The target is a RusA family crossover junction endodeoxyribonuclease.

Target sequence: MFQVHGLPTPQGSTRAFVVKGKPIITSTAKGLSAWRRLVADVAQDFAPEQPWEGPVGIDLHFGLPKPKSAPKTRRVWPDKRPDLDKLTRAVLDALTYVVFADDSQVVEIRATKDYGAPGVAVEVHRILDPAISSG

Starting binder sequence: MTRYQLKREHHFARLDAALVREELADHERELRDGRDLSEEDRAELREDIREGRALLREYEAAHREYTRRLAQ

In silico complex, binder last:
């Protein structure tokens, strides 16, 4: 398990920021590339010496900054963009050749997004055959 | 550099090139199809496209080099 701090960036964000008279501060491509590299760099410290082979499961918890307009007296969910599946895709790409060799090895995904400190908590675990416990 | 580090860098070069390629296509499409763009907006898009093409060349060259090294 490890934590990456920063604003999670979704895969396939193709919105061009044509800002009226203002330069685009960060291109979408550069932002996603930087986020993937950050995730991979943090993951490297917790990764096995060689990427795992065989089935893996992954647990992801994304923190997103809460909008100022959100209610203060009750919990609200980030039911707006960025899309959870797109956030997940970016992390899976970042973990390839770090924790596992091919994202087709991922047979189980549990992912959530919630308002909180910007970042992602990541856990990758090998899948044990349920029949092993009987033998 | 280990072989897995080489595979990781190859993987990222490929992903980064694909991402820039997609962004370029979006910018080029908006320049062609955008009818409400000011002259300033069009100039910004052309500059973004020029920068994206340069960046794409850089990532594609890196990808070719990593491909060559993996074949050795």
């Amino acid at each position: 398990m490890f934590q990456v701090h920063g604003l999670p960036t979704p895969q396939g964000s193709t919105r061009a920021f044509v800002v009226k008279g203002k330069p685009i501060i960060t291109s979408t491509a550069k932002g996603l590339s930087a986020w993937r590299r950050l995730v991979a760099d943090v993951a490297q410290d917790f990764a096995p010496e060689q990427p795992w082979e065989g089935p893996v499961g992954i647990d992801l918890h994304f923190g997103l900054p809460k909008p100022k307009s959100a209610p203060k007296t009750r919990r609200v969910w980030p039911d707006k963009r960025p899309d959870l599946d797109k956030l997940t895709r970016a992390v899976l790409d970042a973990l390839t050749y770090v924790v596992f060799a091919d994202d087709s090895q991922v047979v189980e995904i549990r992912a959530t997004k919630d308002y909180g400190a910007p970042g992602v908590a990541v856990e990758v675990h090998r899948i044990l055959d349920p029949a092993i416990s009987s033998g | 550099m280990t072989r897995y580090q080489l595979k990781r860098e190859h993987h990222f070069a490929r992903l980064d090139a694909a991402l820039v390629r997609e962004e370029l296509a979006d910018h080029e499409r908006e320049l062609r199809d955008g009818r409400d763009l000011s002259e300033e907006d069009r100039a910004e898009l052309r500059e973004d496209i020029r920068e994206g093409r340069a960046l794409l060349r850089e990532y594609e060259a890196a990808h070719r080099e990593y491909t060559r090294r993996l074949a050795q």

All structures and outcomes described here are predictions from a model, and none has been checked by experiment.

The first candidate, p.Phe12Tyr, is predicted to be harmful relative to the starting design. Phe12, in the binder's first helix, rests against target Arg37, Ala40 and Ala94. Tyrosine keeps these contacts and adds a hydrogen bond to the Ala94 backbone. The contacts do not explain the setback, although burying a hydroxyl may cost more than the bond returns. The starting design remains the incumbent.

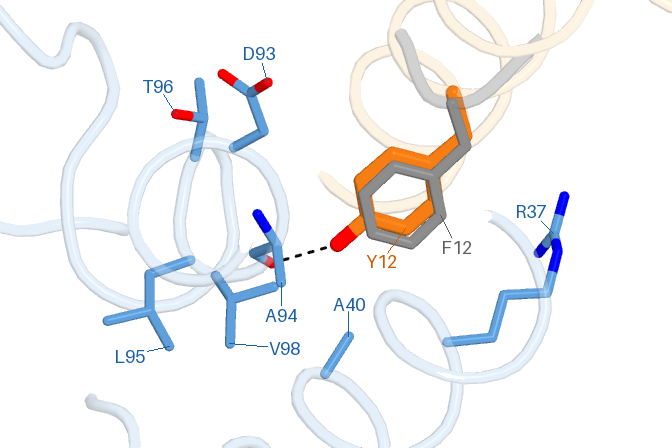
The p.Phe12Tyr site, with the old side chain in gray, the new one in orange, and target residues including Arg37, Ala40 and Ala94 in blue. Throughout, dashed lines are the polar contacts of just the one model drawn; the text counts only contacts that most of the models share.

The pair p.Glu9Tyr/p.Asp48Met is predicted to be harmful. Binder Glu9, in the first helix, forms a salt bridge with target Arg37, whereas tyrosine finds no lasting partner. In the second helix, Met48 reaches target Ile25, which Asp48 does not, and binder Leu45 joins it. The lost salt bridge plausibly outweighs the new packing, but the edits are not separated. Neither is kept.

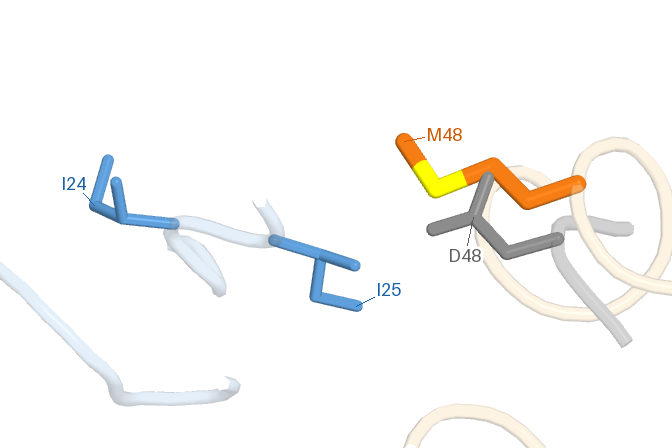
The p.Asp48Met edit beside target Ile24 and Ile25.

In the second helix, p.Glu44Met is predicted to be harmless, with no appreciable change. The glutamate only grazes target Lys22, and methionine makes no stable contact, so this position appears to contribute little. A new hydrogen bond between binder Glu23 and target Thr28 brings no evident benefit, and the incumbent stands.

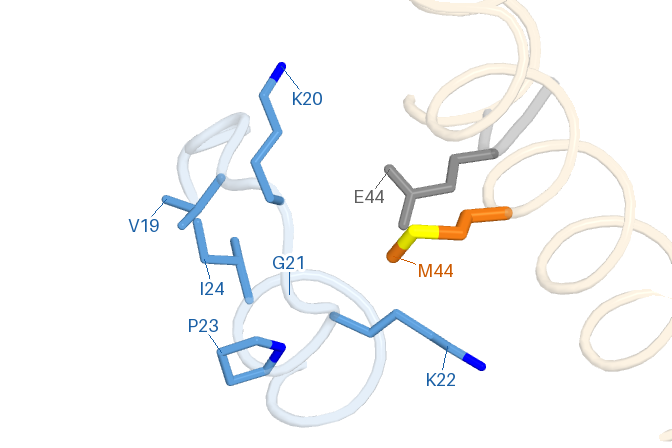
The p.Glu44Met edit with the target stretch from Val19 to Ile24.

The prediction for p.Leu55Trp, further along the second helix, is that it is harmless but no improvement. Leucine and tryptophan both lie against target Lys30, whose long aliphatic stem can support either nonpolar side chain. Elsewhere, binder Glu51 gains a salt bridge to that lysine and binder Arg8 meets target Tyr97. The edit is not carried forward.

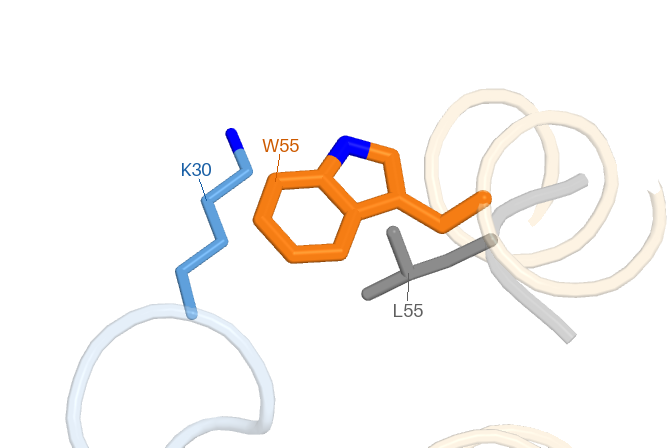
The p.Leu55Trp edit next to target Lys30.

Two first-helix edits, p.Asp16Arg/p.Asp26Asn, are together predicted to be severely harmful. In the incumbent, binder Asp16 hydrogen-bonds to target Ser33 and forms a salt bridge with target Arg36, while binder Asp26 touches target Thr14. The candidate cannot be placed reliably on the target, so its contacts are unknown. Repulsion between the new arginine and target Arg36 is a reasonable suspect, although Asn26 may share the blame. Both edits are dropped.

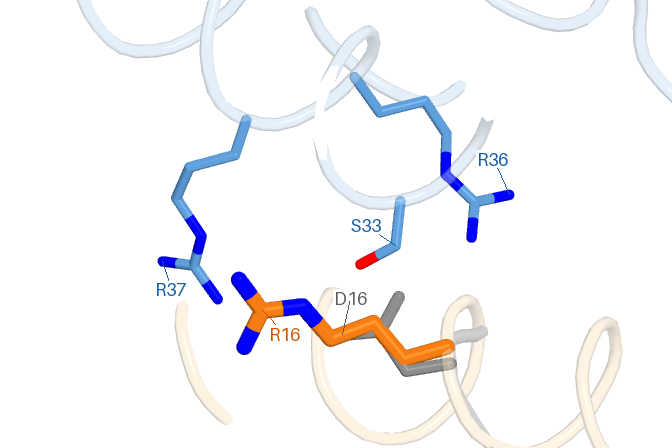
The p.Asp16Arg edit, overlaid on the incumbent's pose, with target Ser33, Arg36 and Arg37.

Candidate p.Phe12Trp/p.Arg29Glu is predicted to be harmless, about level with the incumbent. Binder Trp12 covers target Arg36, Arg37 and Ala40 and donates a hydrogen bond to the backbone of target Asp93. Later in the same helix, Glu29 forms a salt bridge with target Arg15, where the original arginine has no steady partner. However, binder His11 loses its own bond to the Asp93 backbone, and binder Leu15 leaves Arg36. Gains and losses may cancel, and the incumbent is retained.

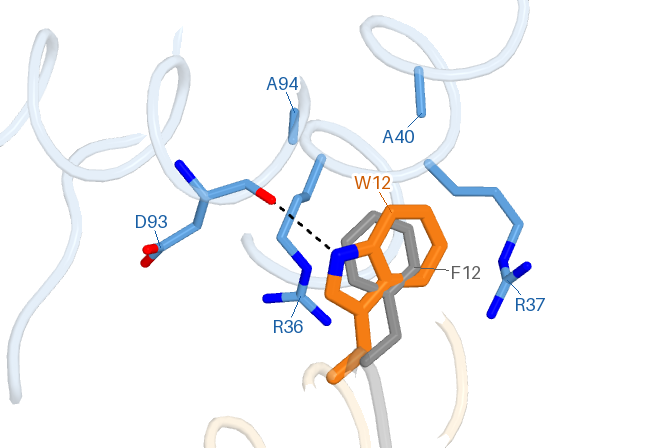
The p.Phe12Trp edit among target Arg36, Arg37, Ala40 and Asp93.

Late in the first helix, p.Glu30Val is predicted to be neutral. Binder Glu30 only brushes target Ala16 and Val18, whereas valine settles against target Phe17 as the binder shifts position. A nonpolar side chain suits an aromatic neighbor, but this contact apparently adds too little to displace the incumbent.

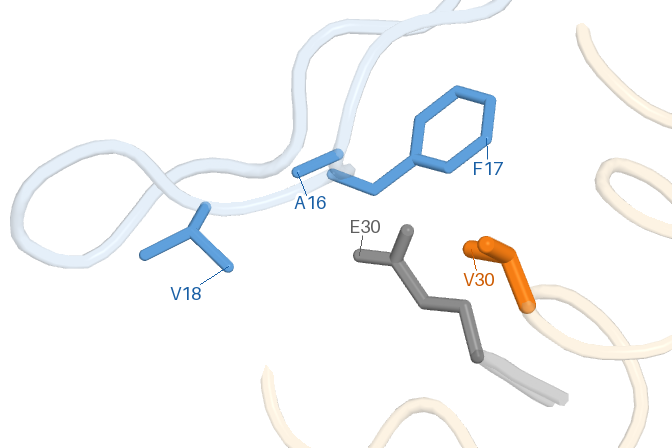
The p.Glu30Val edit with target Ala16, Phe17 and Val18.

A harmful effect is predicted for p.Leu15Asp/p.Glu30Met. Binder Leu15, in the first helix, lies across the oppositely charged target residues Arg36 and Asp93. Aspartate forms a salt bridge with the former but brings a negative charge close to the latter, and binder His11 loses contact with target Thr96. Binder Met30 gains packing against target Ala16, Pro23 and Ile25. The charge conflict is the likelier cause, though the pairing leaves this unproven, and neither edit is kept.

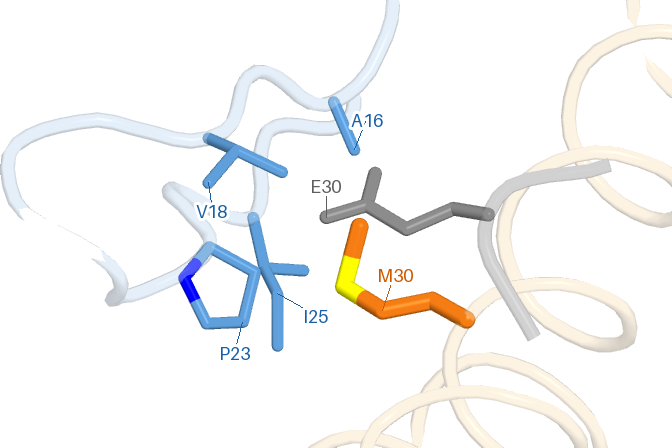
The p.Glu30Met edit with target Ala16, Val18, Pro23 and Ile25.

The combination p.His11Arg/p.Asp36Ala is predicted to be helpful. In the first helix, Arg11 preserves the histidine's hydrogen bond to the target Asp93 backbone and its packing against target Thr96 and Tyr97. The longer, positively charged side chain also lies along Asp93 and forms a salt bridge with it, despite approaching the like charge of target Arg89. Binder position 36 sits in a loop and makes no stable target contact before or after. The salt bridge is therefore the more plausible source of the gain, although neither edit is tested alone. This candidate becomes the incumbent.

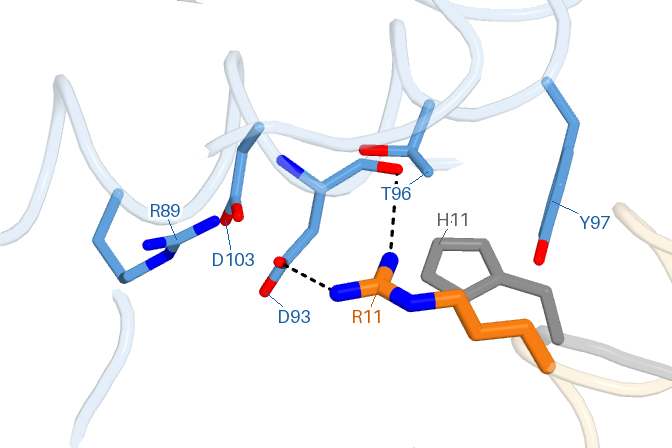
The p.His11Arg edit with target Arg89, Asp93, Thr96, Tyr97 and Asp103.

Near the binder's amino terminus, p.Gln5Met is predicted to be harmless and leaves the new incumbent in place. Methionine turns a glancing contact with target Gln44 into closer packing. A nonpolar side chain probably gains little from covering this polar residue.

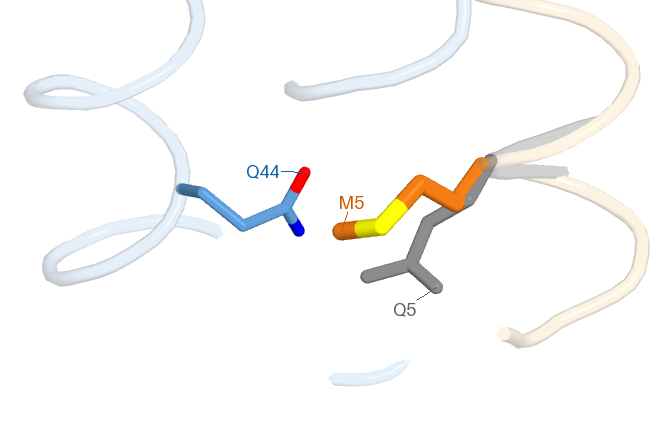
The p.Gln5Met edit beside target Gln44.

For p.Arg8Pro/p.Glu23Arg, the predicted effect is strongly harmful. Binder Arg8 forms a salt bridge with target Asp41 and touches target Ala40 and Val98. Proline contacts target Tyr97 and Val98 but cannot make the bridge, and its lack of a backbone amide hydrogen may distort the first helix. At binder position 23, arginine gives up the glutamate's hydrogen bond to the target Ala29 backbone and lies against target Ser13 and Ile25. The binder moves, and its Arg11 loses the bond to the target Asp93 backbone. Either edit could be responsible, and both are discarded.

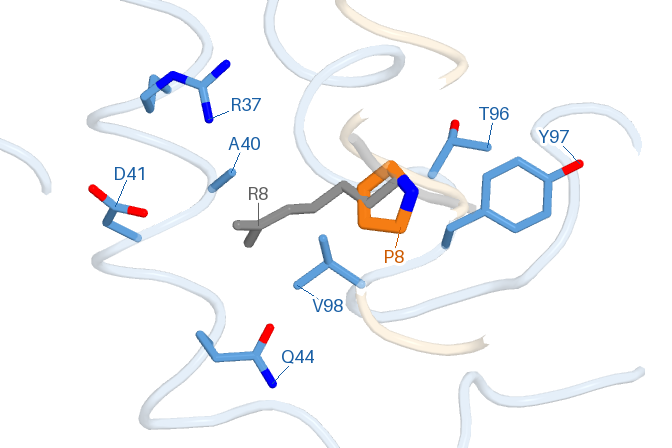
The p.Arg8Pro edit with target residues including Ala40, Asp41, Tyr97 and Val98.

The second-helix edit p.Glu51Asp is predicted to make essentially no difference. Binder Glu51 is only just within reach of target Lys30, and the shorter aspartate has no persistent contact. So marginal an interaction seems dispensable, and the incumbent is unchanged.

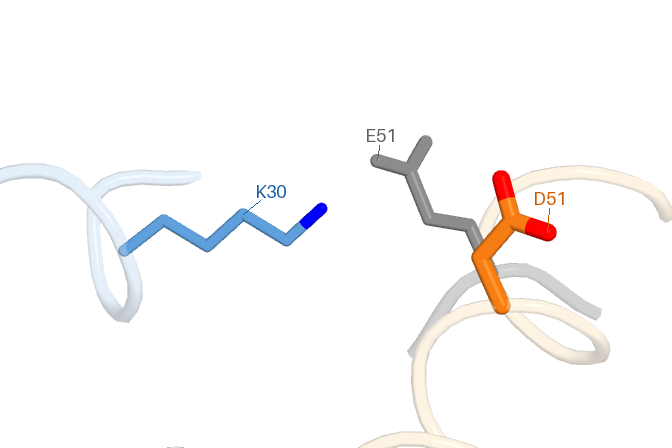
The p.Glu51Asp edit and target Lys30.

In the same helix, p.Asp48Ser is predicted to be helpful. Binder Asp48 has no stable partner on the target, whereas serine hydrogen-bonds to the backbone of target Ile25. The binder repositions, bringing its Glu23 and Leu24 against Ile25 and its Glu30 against target Phe17, while Glu23 releases the target Ala29 backbone. A small, uncharged hydroxyl side chain may let this part of the target approach more closely. The edit is carried into the incumbent.

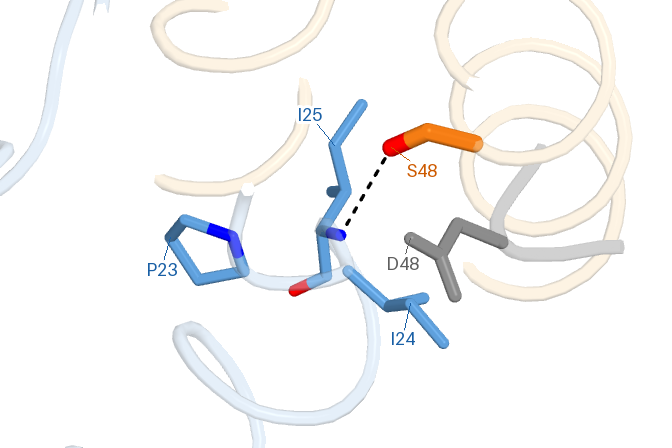
The p.Asp48Ser edit with target Pro23, Ile24 and Ile25.

Candidate p.Leu55Tyr is predicted to be very harmful. Binder Leu55 now rests against both Thr26 and Lys30 of the target. Tyrosine keeps the Lys30 contact and adds a hydrogen bond to it, but no longer touches Thr26. Binder Ser48 loses its backbone bond to target Ile25, and binder Leu24 loses its packing there. Because the larger tryptophan is tolerated in the starting design, size alone is an insufficient explanation. The arrangement adopted with Ser48 may be less accommodating of a ring here. Leucine stays.

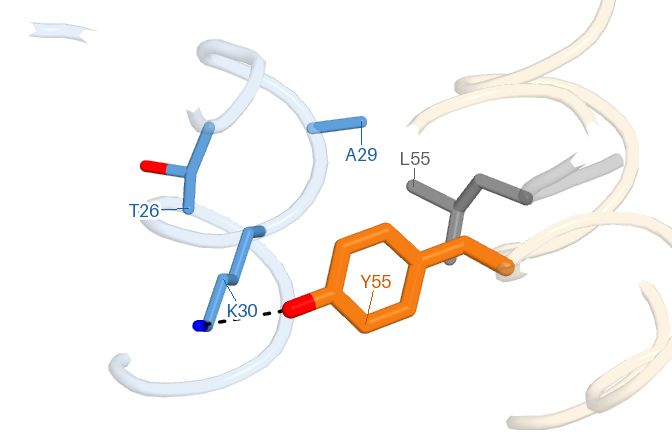
The p.Leu55Tyr edit with target Thr26, Ala29 and Lys30.

Back in the first helix, p.Leu15Arg is predicted to be severely harmful. Arginine replaces leucine's packing against target Arg36 and Asp93 with a salt bridge to Asp93. The binder shifts, so that its Glu23 and Leu24 leave target Ile25 and its Glu30 leaves target Phe17. Together with the earlier aspartate candidate, this suggests that a site flanked by opposite charges is better filled by a nonpolar side chain than by either charge. The edit is rejected.

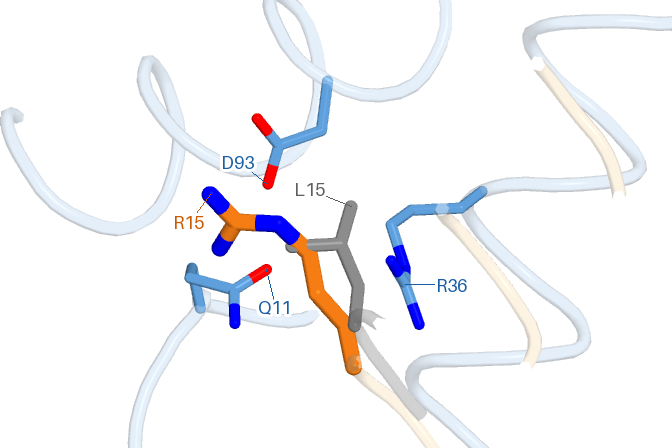
The p.Leu15Arg edit with target Gln11, Arg36 and Asp93.

Together, p.Phe12Trp/p.Glu23Met are predicted to be helpful. Binder Trp12 retains contact with target Arg36, Arg37 and Ala40, gives up target Ala94 and hydrogen-bonds to the target Asp93 backbone. Binder Met23 lies against target Ser13, Ile25 and Thr28, while neighboring Glu22 takes over hydrogen bonding to Ser13. In exchange, binder Arg11 loses its bond to the Asp93 backbone, and binder Arg8 loses its salt bridge to target Asp41. Since Trp12 also appears in an earlier neutral pair, nonpolar packing by Met23 is an attractive explanation, but the backgrounds differ and neither edit is isolated. Both enter the incumbent.

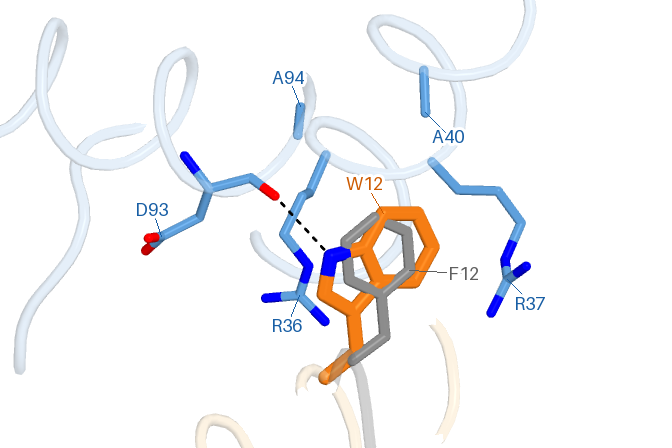
The p.Phe12Trp edit with target Arg36, Arg37, Ala40, Asp93 and Ala94.

The first-helix pair p.Glu9Asn/p.Asp16Tyr is predicted to be highly harmful. It removes the carboxylates that pair binder Glu9 with target Arg37 and binder Asp16 with target Arg36. No trustworthy bound arrangement emerges, so new contacts cannot be described. Loss of charge complementarity would fit the earlier candidates at both positions, although the share of each edit is unknown. The incumbent keeps both acidic residues.

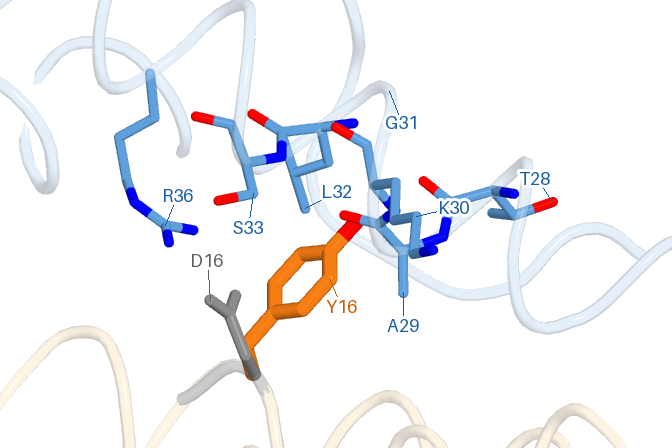
The p.Asp16Tyr edit, superimposed on the incumbent's pose, with target residues including Leu32, Ser33 and Arg36.

With p.Glu30Asp/p.Asp41Lys, the change is predicted to be harmless but brings no gain. Binder Asp30 exchanges the glutamate's packing against target Phe17 for a salt bridge with target Arg15. Binder position 41, in the second helix, stays peripheral, skimming target Val18 as aspartate and Phe17 as lysine. The trade appears even, and the incumbent is retained.

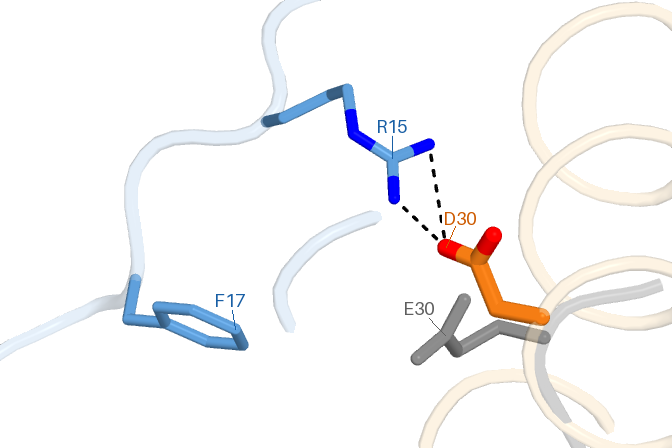
The p.Glu30Asp edit with target Arg15 and Phe17.

The best design overall carries p.His11Arg/p.Phe12Trp/p.Glu23Met/p.Asp36Ala/p.Asp48Ser. It is predicted to be a large improvement on the starting design, and its interface is modelled with confidence.

Final binder sequence: MTRYQLKREHRWARLDAALVREMLADHERELRDGRALSEEDRAELRESIREGRALLREYEAAHREYTRRLAQ

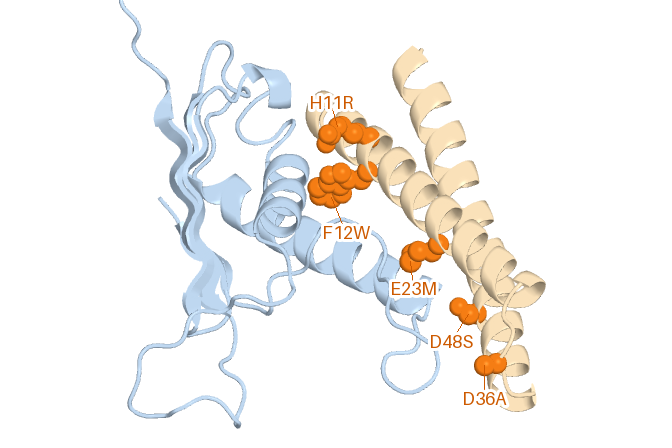
The whole final complex, with the target in pale blue, the binder in pale orange and the side chains that differ from the start as orange spheres.

The predictions favor a binder whose first helix carries most of the interface and matches the target's charges. Acidic residues at binder positions 9 and 16 pair with target Arg37 and Arg36, and arginine at position 11 reaches target Asp93 and Asp103. Among these charges, position 12 suits phenylalanine or tryptophan, and position 15 suits leucine. Binder Tyr4, Lys7 and Arg8 complete this end of the interface around target Tyr97.

At the other end, the predictions favor largely nonpolar packing around target Ile25, supplied by binder Met23, Leu24 and His27, with binder Leu55 against target Thr26 and Lys30. Serine is preferred to aspartate at binder position 48, although its hydrogen bond is not among the final model's steady contacts. Binder positions 5, 30, 44 and 51 tolerate substitution with little effect.

The predictions disfavor a charge at binder position 15, tyrosine at 12, and tyrosine at 55 once Ser48 is present. On the weaker evidence of paired edits, they also disfavor removing the acids at 9 and 16, or combining proline at 8 with arginine at 23. An added hydrogen bond or salt bridge is not enough to improve predicted binding, particularly when it costs the packing around target Ile25.